Interviewer: The target is an Xre family antitoxin from a Leptotrichia toxin-antitoxin system, possibly just one domain of it: MKSNKLKAKLREYDFNYRDFSKKIKSNVSSFNNKINGKIPFNSREIAKIKKILNLTNDEVVEIFINK

The starting minibinder is: SELERIRRRREELVEEFKRVKPTAFLVMPRESITQIILLEVDAYILIDEFKEREDEEGVAENLRKAEKVRDKLEALRAEAEALQ

Modelled complex:
């Protein structure tokens, strides 16, 4: 997972991690590990991120699927 | 009622999608795994959109879209099992 690209998207939309983790129904501890690439986001979390950040399929592939 | 039937079917689809594990497809080509993940993402988006809709036609259309995505996922799962 390309953490810096996801973090840049969060900054673009002016989200902090605490508020964003609530929107995707992830606890803050798990979210910190996920946003830093230590554990993966699951498909339901990716779906919420895609909708909230208005990501294209290409962006989802780039951020979450490709290394 | 028709709305109650549709909402119950939505709950069934949510449970089916929760059981989908991307790691079960590790034997497939990378492009197929990518398609499976994108389809799972689309299914969850459609299911979440049901929660935002209250009109019968909107819920029914989103249910039809979600069932089409489920059918595509089932086809890819069957292909993966044939490779194992």
């Amino acid at each position: 997972m390309k953490s810096n690209k996801l973090k840049a998207k969060l900054r673009e939309y002016d989200f902090n991690y605490r508020d964003f983790s609530k929107k995707i129904k992830s606890n803050v501890s798990s979210f910190n590990n996920k946003i830093n690439g230590k554990i993966p986001f699951n498909s339901r979390e990716i779906a919420k991120i895609k909708k909230i950040l208005n990501l294209t399929n290409d962006e989802v592939v780039e951020i979450f699927i490709n290394k | 009622s028709e709305l109650e039937r549709i909402r119950r079917r939505r709950e069934e689809l949510v449970e089916e999608f929760k059981r989908v594990k991307p790691t079960a497809f590790l034997v497939m080509p990378r492009e197929s795994i990518t398609q499976i993940i994108l389809l799972e993402v689309d299914a969850y988006i459609l299911i979440d959109e049901f929660k935002e809709r209250e009109d019968e036609e909107g819920v029914a259309e989103n249910l039809r879209k979600a069932e089409k995505v489920r059918d595509k996922l089932e086809a890819l799962r069957a292909e993966a099992e044939a490779l194992q």

Designer: Every structure and binding outcome here is computed, not measured.

Interviewer: The first candidate changes the binder's arginine 30 to valine and leucine 38 to arginine. Where does it stand against the starting design, our reference?

Designer: Behind it, in predicted binding. Binder Leu38 rests against target Asn57, Val60 and Val61, while binder Arg30 only grazes target Ile65 and Asn66. The candidate has no reliable modelled placement. A charge on that largely hydrophobic patch is a plausible cause, but the two mutations aren't separated.

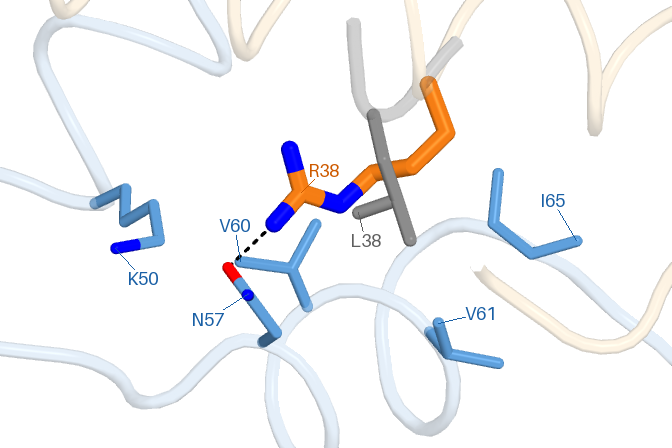
Leucine 38 to arginine, with the old side chain gray, the new one orange, and target Lys50, Asn57, Val60, Val61 and Ile65 blue. Only one of the repeated predictions is pictured each time, with dashes for its possible hydrogen bonds; some don't hold up in repeat predictions, and the text doesn't count them.

Interviewer: Suppose the binder's aspartate 42 goes to alanine. What happens to binding?

Designer: It is predicted to weaken. Asp42 has no lasting target contact in the reference, yet with alanine the binder's placement becomes uncertain. Losing the negative charge may matter, though the contacts don't explain it.

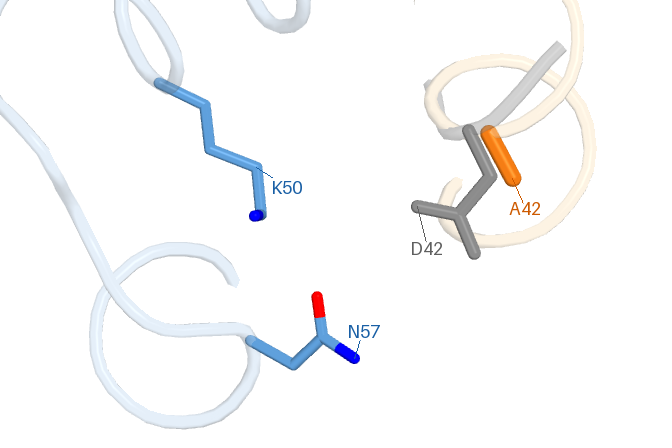
Aspartate 42 to alanine, with target Lys50 and Asn57.

Interviewer: Tighter or looser after changing binder threonine 34 to valine?

Designer: Neither, really, as modelled. Both side chains lie against target Ile65. Valine keeps threonine's branched shape but trades its hydroxyl for a methyl, so the hydroxyl seems dispensable. The reference keeps threonine.

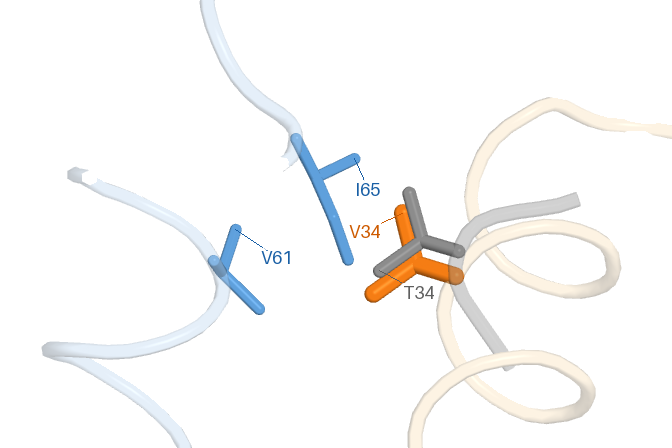
Threonine 34 to valine, with target Val61 and Ile65.

Interviewer: Is the candidate with proline 22 to isoleucine going to bind worse?

Designer: No, about equally, by prediction. Pro22, in a binder loop, only brushes target Ser43, and isoleucine finds no regular partner, so little is lost. Proline stays.

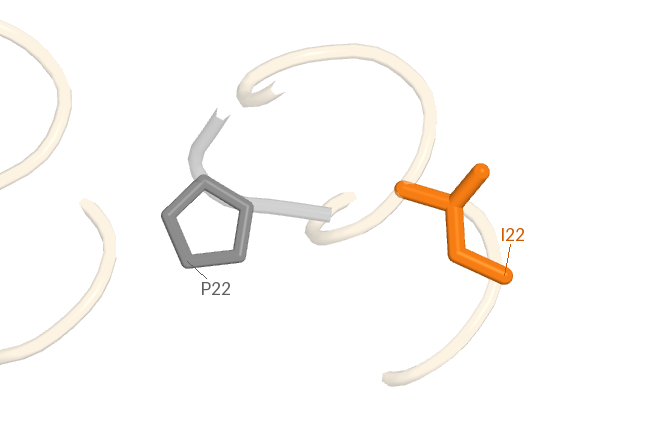
Proline 22 to isoleucine, with the old binder laid onto the new pose.

Interviewer: If tyrosine 44 to phenylalanine goes into the binder, is the complex more or less stable?

Designer: More stable, in the prediction. Either ring, projecting from the binder's second helix, sits against target Ser43, Arg44 and Ala47. Since the partners are unchanged, I infer that the ring does the work and the hydroxyl costs something to pull out of water. This candidate becomes the reference.

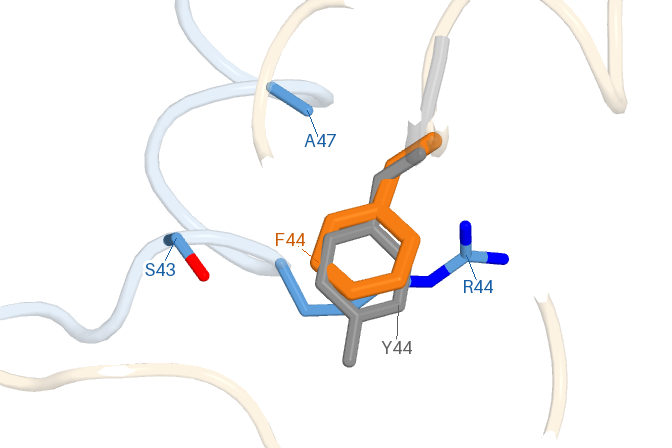
Tyrosine 44 to phenylalanine, with target Ser43, Arg44 and Ala47.

Interviewer: Where does a binder with isoleucine 37 to leucine and glutamate 52 to histidine stand?

Designer: Behind the reference in computed binding. Binder Ile37 touches target Ile65, and binder Glu52 forms a salt bridge with target Lys51. With both mutated, no dependable complex emerges. Leucine branches differently and histidine lacks the negative charge, so either could be responsible.

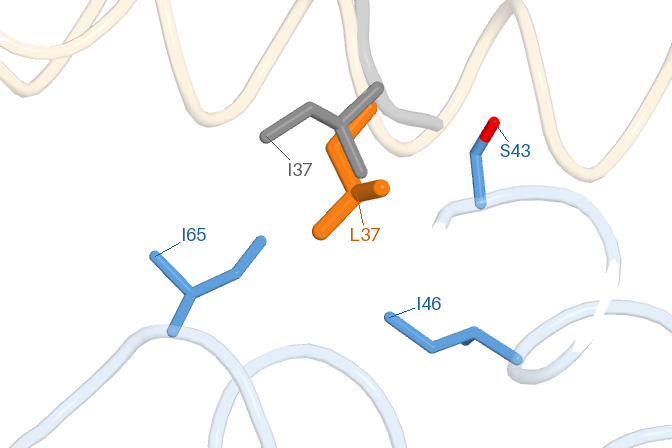
Isoleucine 37 to leucine, with target Ser43, Ile46 and Ile65.

Interviewer: Suppose binder threonine 34 goes to phenylalanine. What happens?

Designer: Binding is expected to weaken sharply. Threonine fits against target Ile65, whereas phenylalanine leaves the binder without a convincing placement. Since valine is tolerated, the trouble is probably the ring's bulk rather than its hydrophobicity.

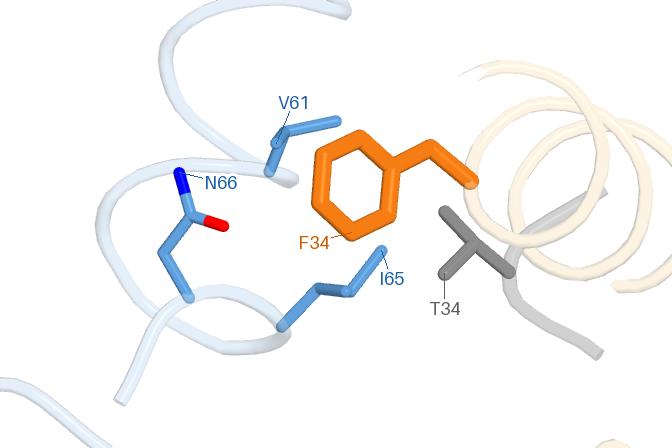
Threonine 34 to phenylalanine, with target Val61, Ile65 and Asn66.

Interviewer: Tighter or looser after binder valine 41 to tyrosine?

Designer: Looser, as predicted. Val41, midway along the second helix, nestles against target Ile46 and Ala47. With tyrosine, the way the proteins meet is unclear. A large ring there may hold their helices apart.

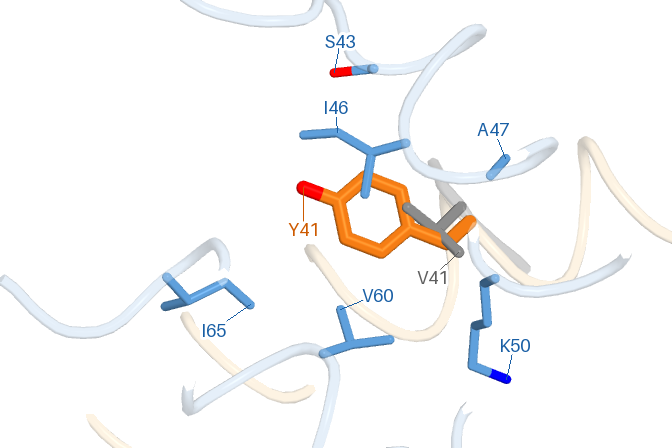
Valine 41 to tyrosine, with target Ser43, Ile46, Ala47, Lys50, Val60 and Ile65.

Interviewer: Is the candidate with phenylalanine 25 to glycine and asparagine 62 to aspartate going to bind worse?

Designer: No, it is predicted to bind better. Binder Phe25, in the loop, leans on target Ile65, a contact glycine gives up. Binder position 62, in the third helix, has no regular target partner either way. The binder shifts: its Thr34 gains target Val61 and its Leu38 picks up target Asn57, while its Pro22 leaves target Asn42 and Arg44, and its Val41 leaves target Ser43. Perhaps the second helix seats better, but neither mutation can be credited alone. Both carry forward.

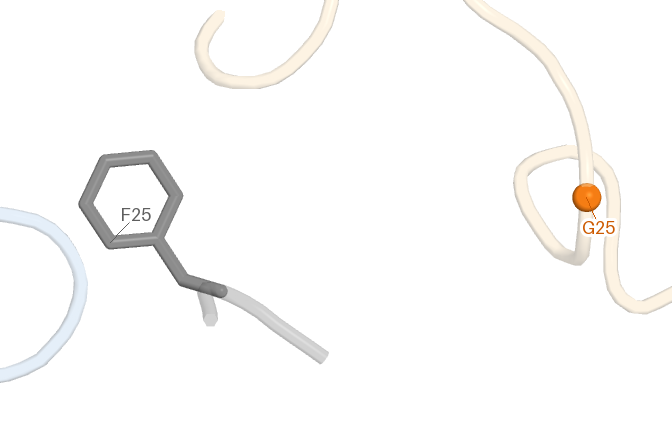
Phenylalanine 25 to glycine, with the old binder laid onto the new pose.

Interviewer: With binder valine 69 to leucine, is the complex more or less stable?

Designer: Less stable, as computed. Neither side chain at this third-helix position engages the target, so the contacts offer no explanation.

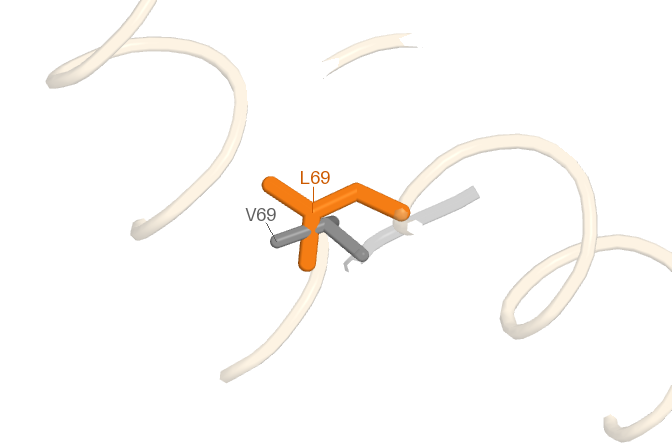
Valine 69 to leucine, with no target residue close enough to draw.

Interviewer: Where does isoleucine 37 to tryptophan leave the binder?

Designer: Behind the reference in predicted binding. Isoleucine meets target Ile65, while tryptophan also reaches target Ile46 and Val60, and binder Asp42 gains a salt bridge with target Lys50. Broader contact needn't mean a better fit: the site may prefer isoleucine's compact shape, though that is an inference.

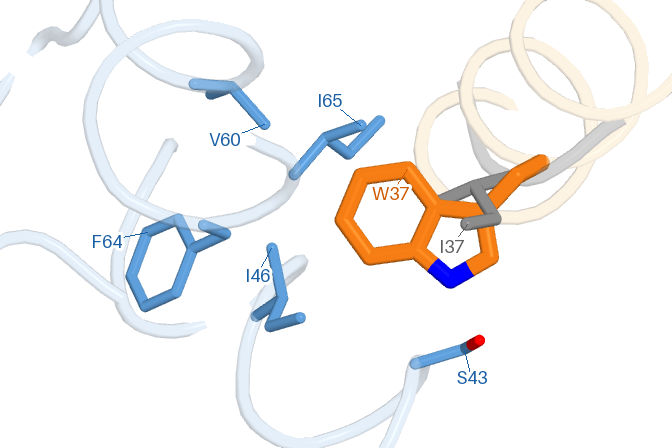
Isoleucine 37 to tryptophan, with target Ser43, Ile46, Val60, Phe64 and Ile65.

Interviewer: Suppose the binder takes leucine 38 to phenylalanine and isoleucine 45 to valine. What happens?

Designer: Predicted binding weakens greatly. Binder Leu38 covers target Asn57, Val60 and Val61, and binder Ile45 lies against target Ala47 and Lys50. The candidate has no trustworthy bound arrangement. The ring may crowd one site, valine may underfill the other, or both.

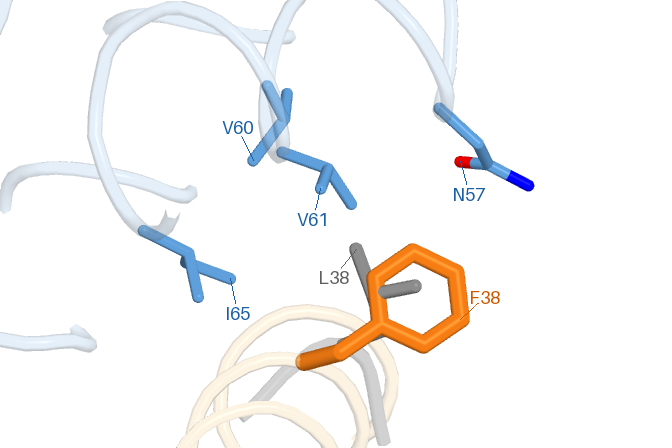
Leucine 38 to phenylalanine, with target Asn57, Val60, Val61 and Ile65.

Interviewer: Tighter or looser after binder leucine 38 to glutamine alone?

Designer: Much looser, in the prediction. Leucine's packing against target Asn57, Val60 and Val61 gives way to glancing contact with target Asn57, Val61 and Ile65. Glutamine is similar in size but polar, which suggests this patch needs a hydrophobic partner. A preference for leucine's shape and chemistry also fits the arginine and phenylalanine candidates.

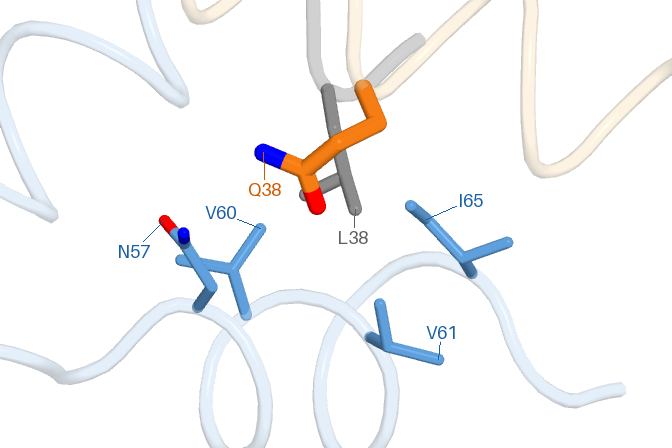
Leucine 38 to glutamine, with target Asn57, Val60, Val61 and Ile65.

Interviewer: Is the candidate with lysine 68 to glutamate going to bind worse?

Designer: No, about equally, as modelled. This position on the binder's third helix holds no persistent target contact with either charge. Lysine stays.

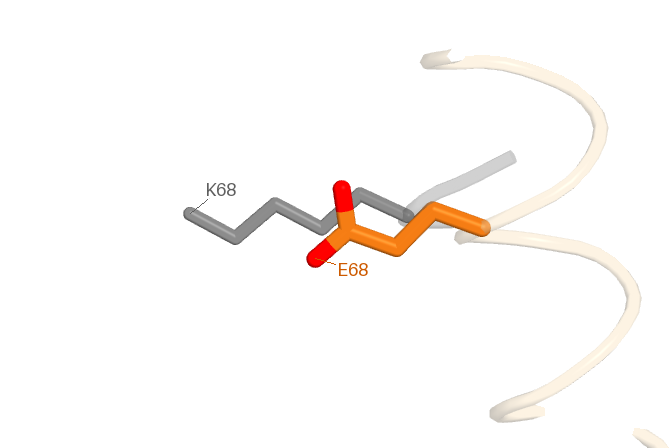
Lysine 68 to glutamate, with no target residue close enough to draw.

Interviewer: If leucine 26 to phenylalanine and phenylalanine 44 to tyrosine go into the binder, is the complex more or less stable?

Designer: Less stable, by prediction. In the binder's loop, Phe26 reaches target Pro40, where leucine has no regular partner. Binder Tyr44 keeps the ring's contacts with target Ser43 and Arg44 and adds Ala47. The binder also shifts, bringing its Pro22 against target Asn42 and Ser43, and its Thr23 into a backbone-to-backbone hydrogen bond with that serine. The result agrees with the earlier preference for phenylalanine at 44, but the loop mutation may contribute. Neither is kept.

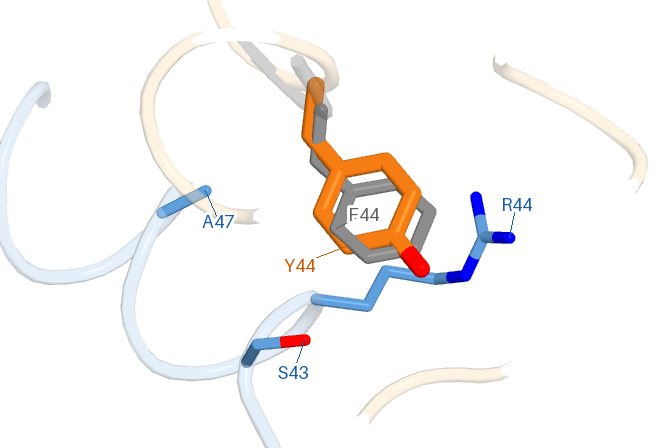
Phenylalanine 44 to tyrosine, with target Ser43, Arg44 and Ala47.

Interviewer: Where does the binder stand with leucine 39 to arginine?

Designer: Far ahead of the reference in predicted binding. Although it sits on the second helix, neither residue makes sustained contact with the target, so the contacts don't account for the gain. Arginine might suit the binder's own surface better, but that is conjecture. This is the new reference.

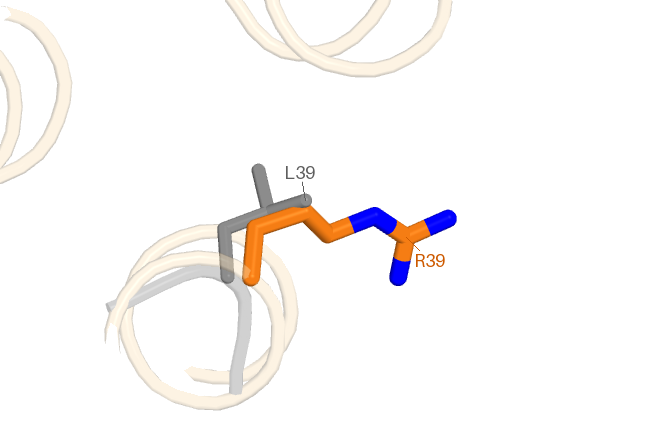
Leucine 39 to arginine, with no target residue close enough to draw.

Interviewer: Suppose binder arginine 30 goes to glutamate. What happens?

Designer: Little change in binding is expected. In this reference Arg30 has no consistent target partner, and glutamate gains none. Arginine stays.

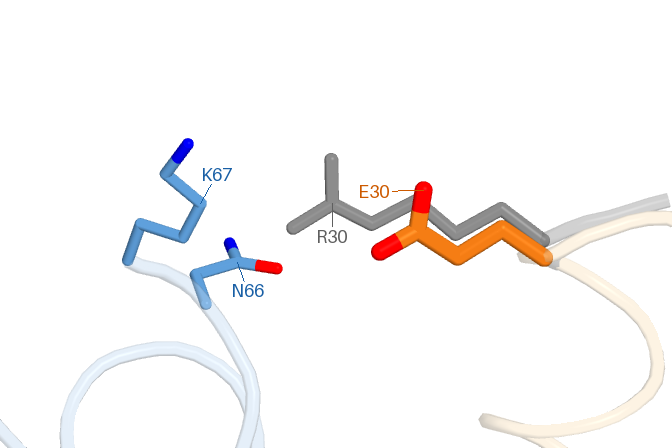
Arginine 30 to glutamate, with target Asn66 and Lys67.

Interviewer: Tighter or looser after binder glutamate 54 to arginine together with valine 69 to leucine?

Designer: Tighter, as computed. Neither loop position 54 nor third-helix position 69 engages the target, before or after. Elsewhere, binder Asp42 gains a salt bridge with target Lys50, binder Glu49 settles against target Lys51, and binder Arg77 hydrogen-bonds to target Ser43. The effect therefore looks indirect. Leucine 69 alone is unfavorable in an earlier reference, but arginine 54 is never tried alone, so the credit goes to the pair. Both are kept.

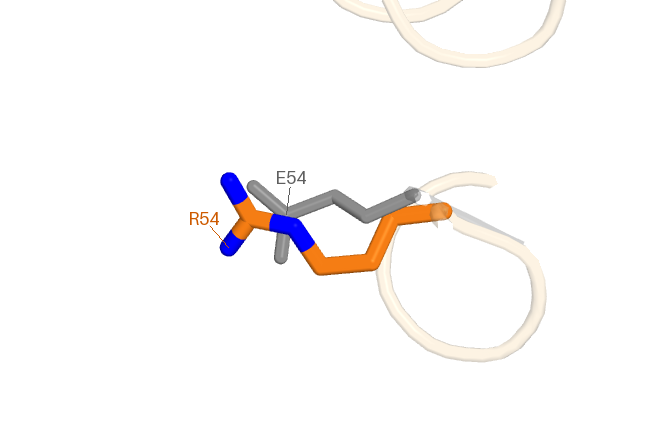
Glutamate 54 to arginine, with no target residue close enough to draw.

Interviewer: Which design is best overall?

Designer: That last candidate, with a confidently modelled interface and predicted binding far better than the start. It carries Gly25, Arg39, Phe44, Arg54, Asp62 and Leu69: SELERIRRRREELVEEFKRVKPTAGLVMPRESITQIILREVDAFILIDEFKERRDEEGVAEDLRKAEKLRDKLEALRAEAEALQ

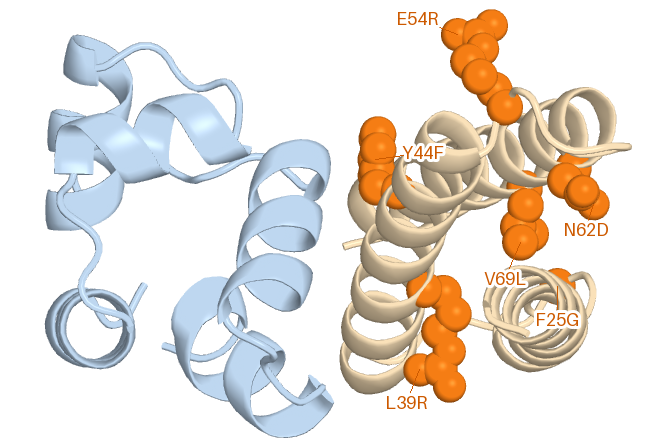
The final complex, with the target pale blue, the binder pale orange, and side chains that differ from the start as orange spheres.

Interviewer: What does this target want from a binder?

Designer: The predictions favor a helix with a closely fitted hydrophobic face. On the binder, that means a small branched residue, threonine or valine, at 34, isoleucine at 37 and leucine at 38, together covering target Asn57, Val60, Val61 and Ile65. Binder Val41 and Ile45 continue the face across target Ile46, Ala47 and Lys50, and binder Phe44 is preferred to tyrosine against target Ser43 and Arg44.

Acidic side chains complement the target's lysines in the best model: binder Asp42 pairs with target Lys50, binder Asp48 with target Lys48, and binder Glu49 and Glu52 with target Lys51. Binder Glu40 and Arg77 hydrogen-bond to target Ser43. Of these polar binder residues, only Asp42 is tested alone.

The predictions also favor some changes outside the contact surface, most clearly binder Arg39. They disfavor large rings at binder positions 34, 37 and 41, a polar side chain at 38, and removing the acid at 42.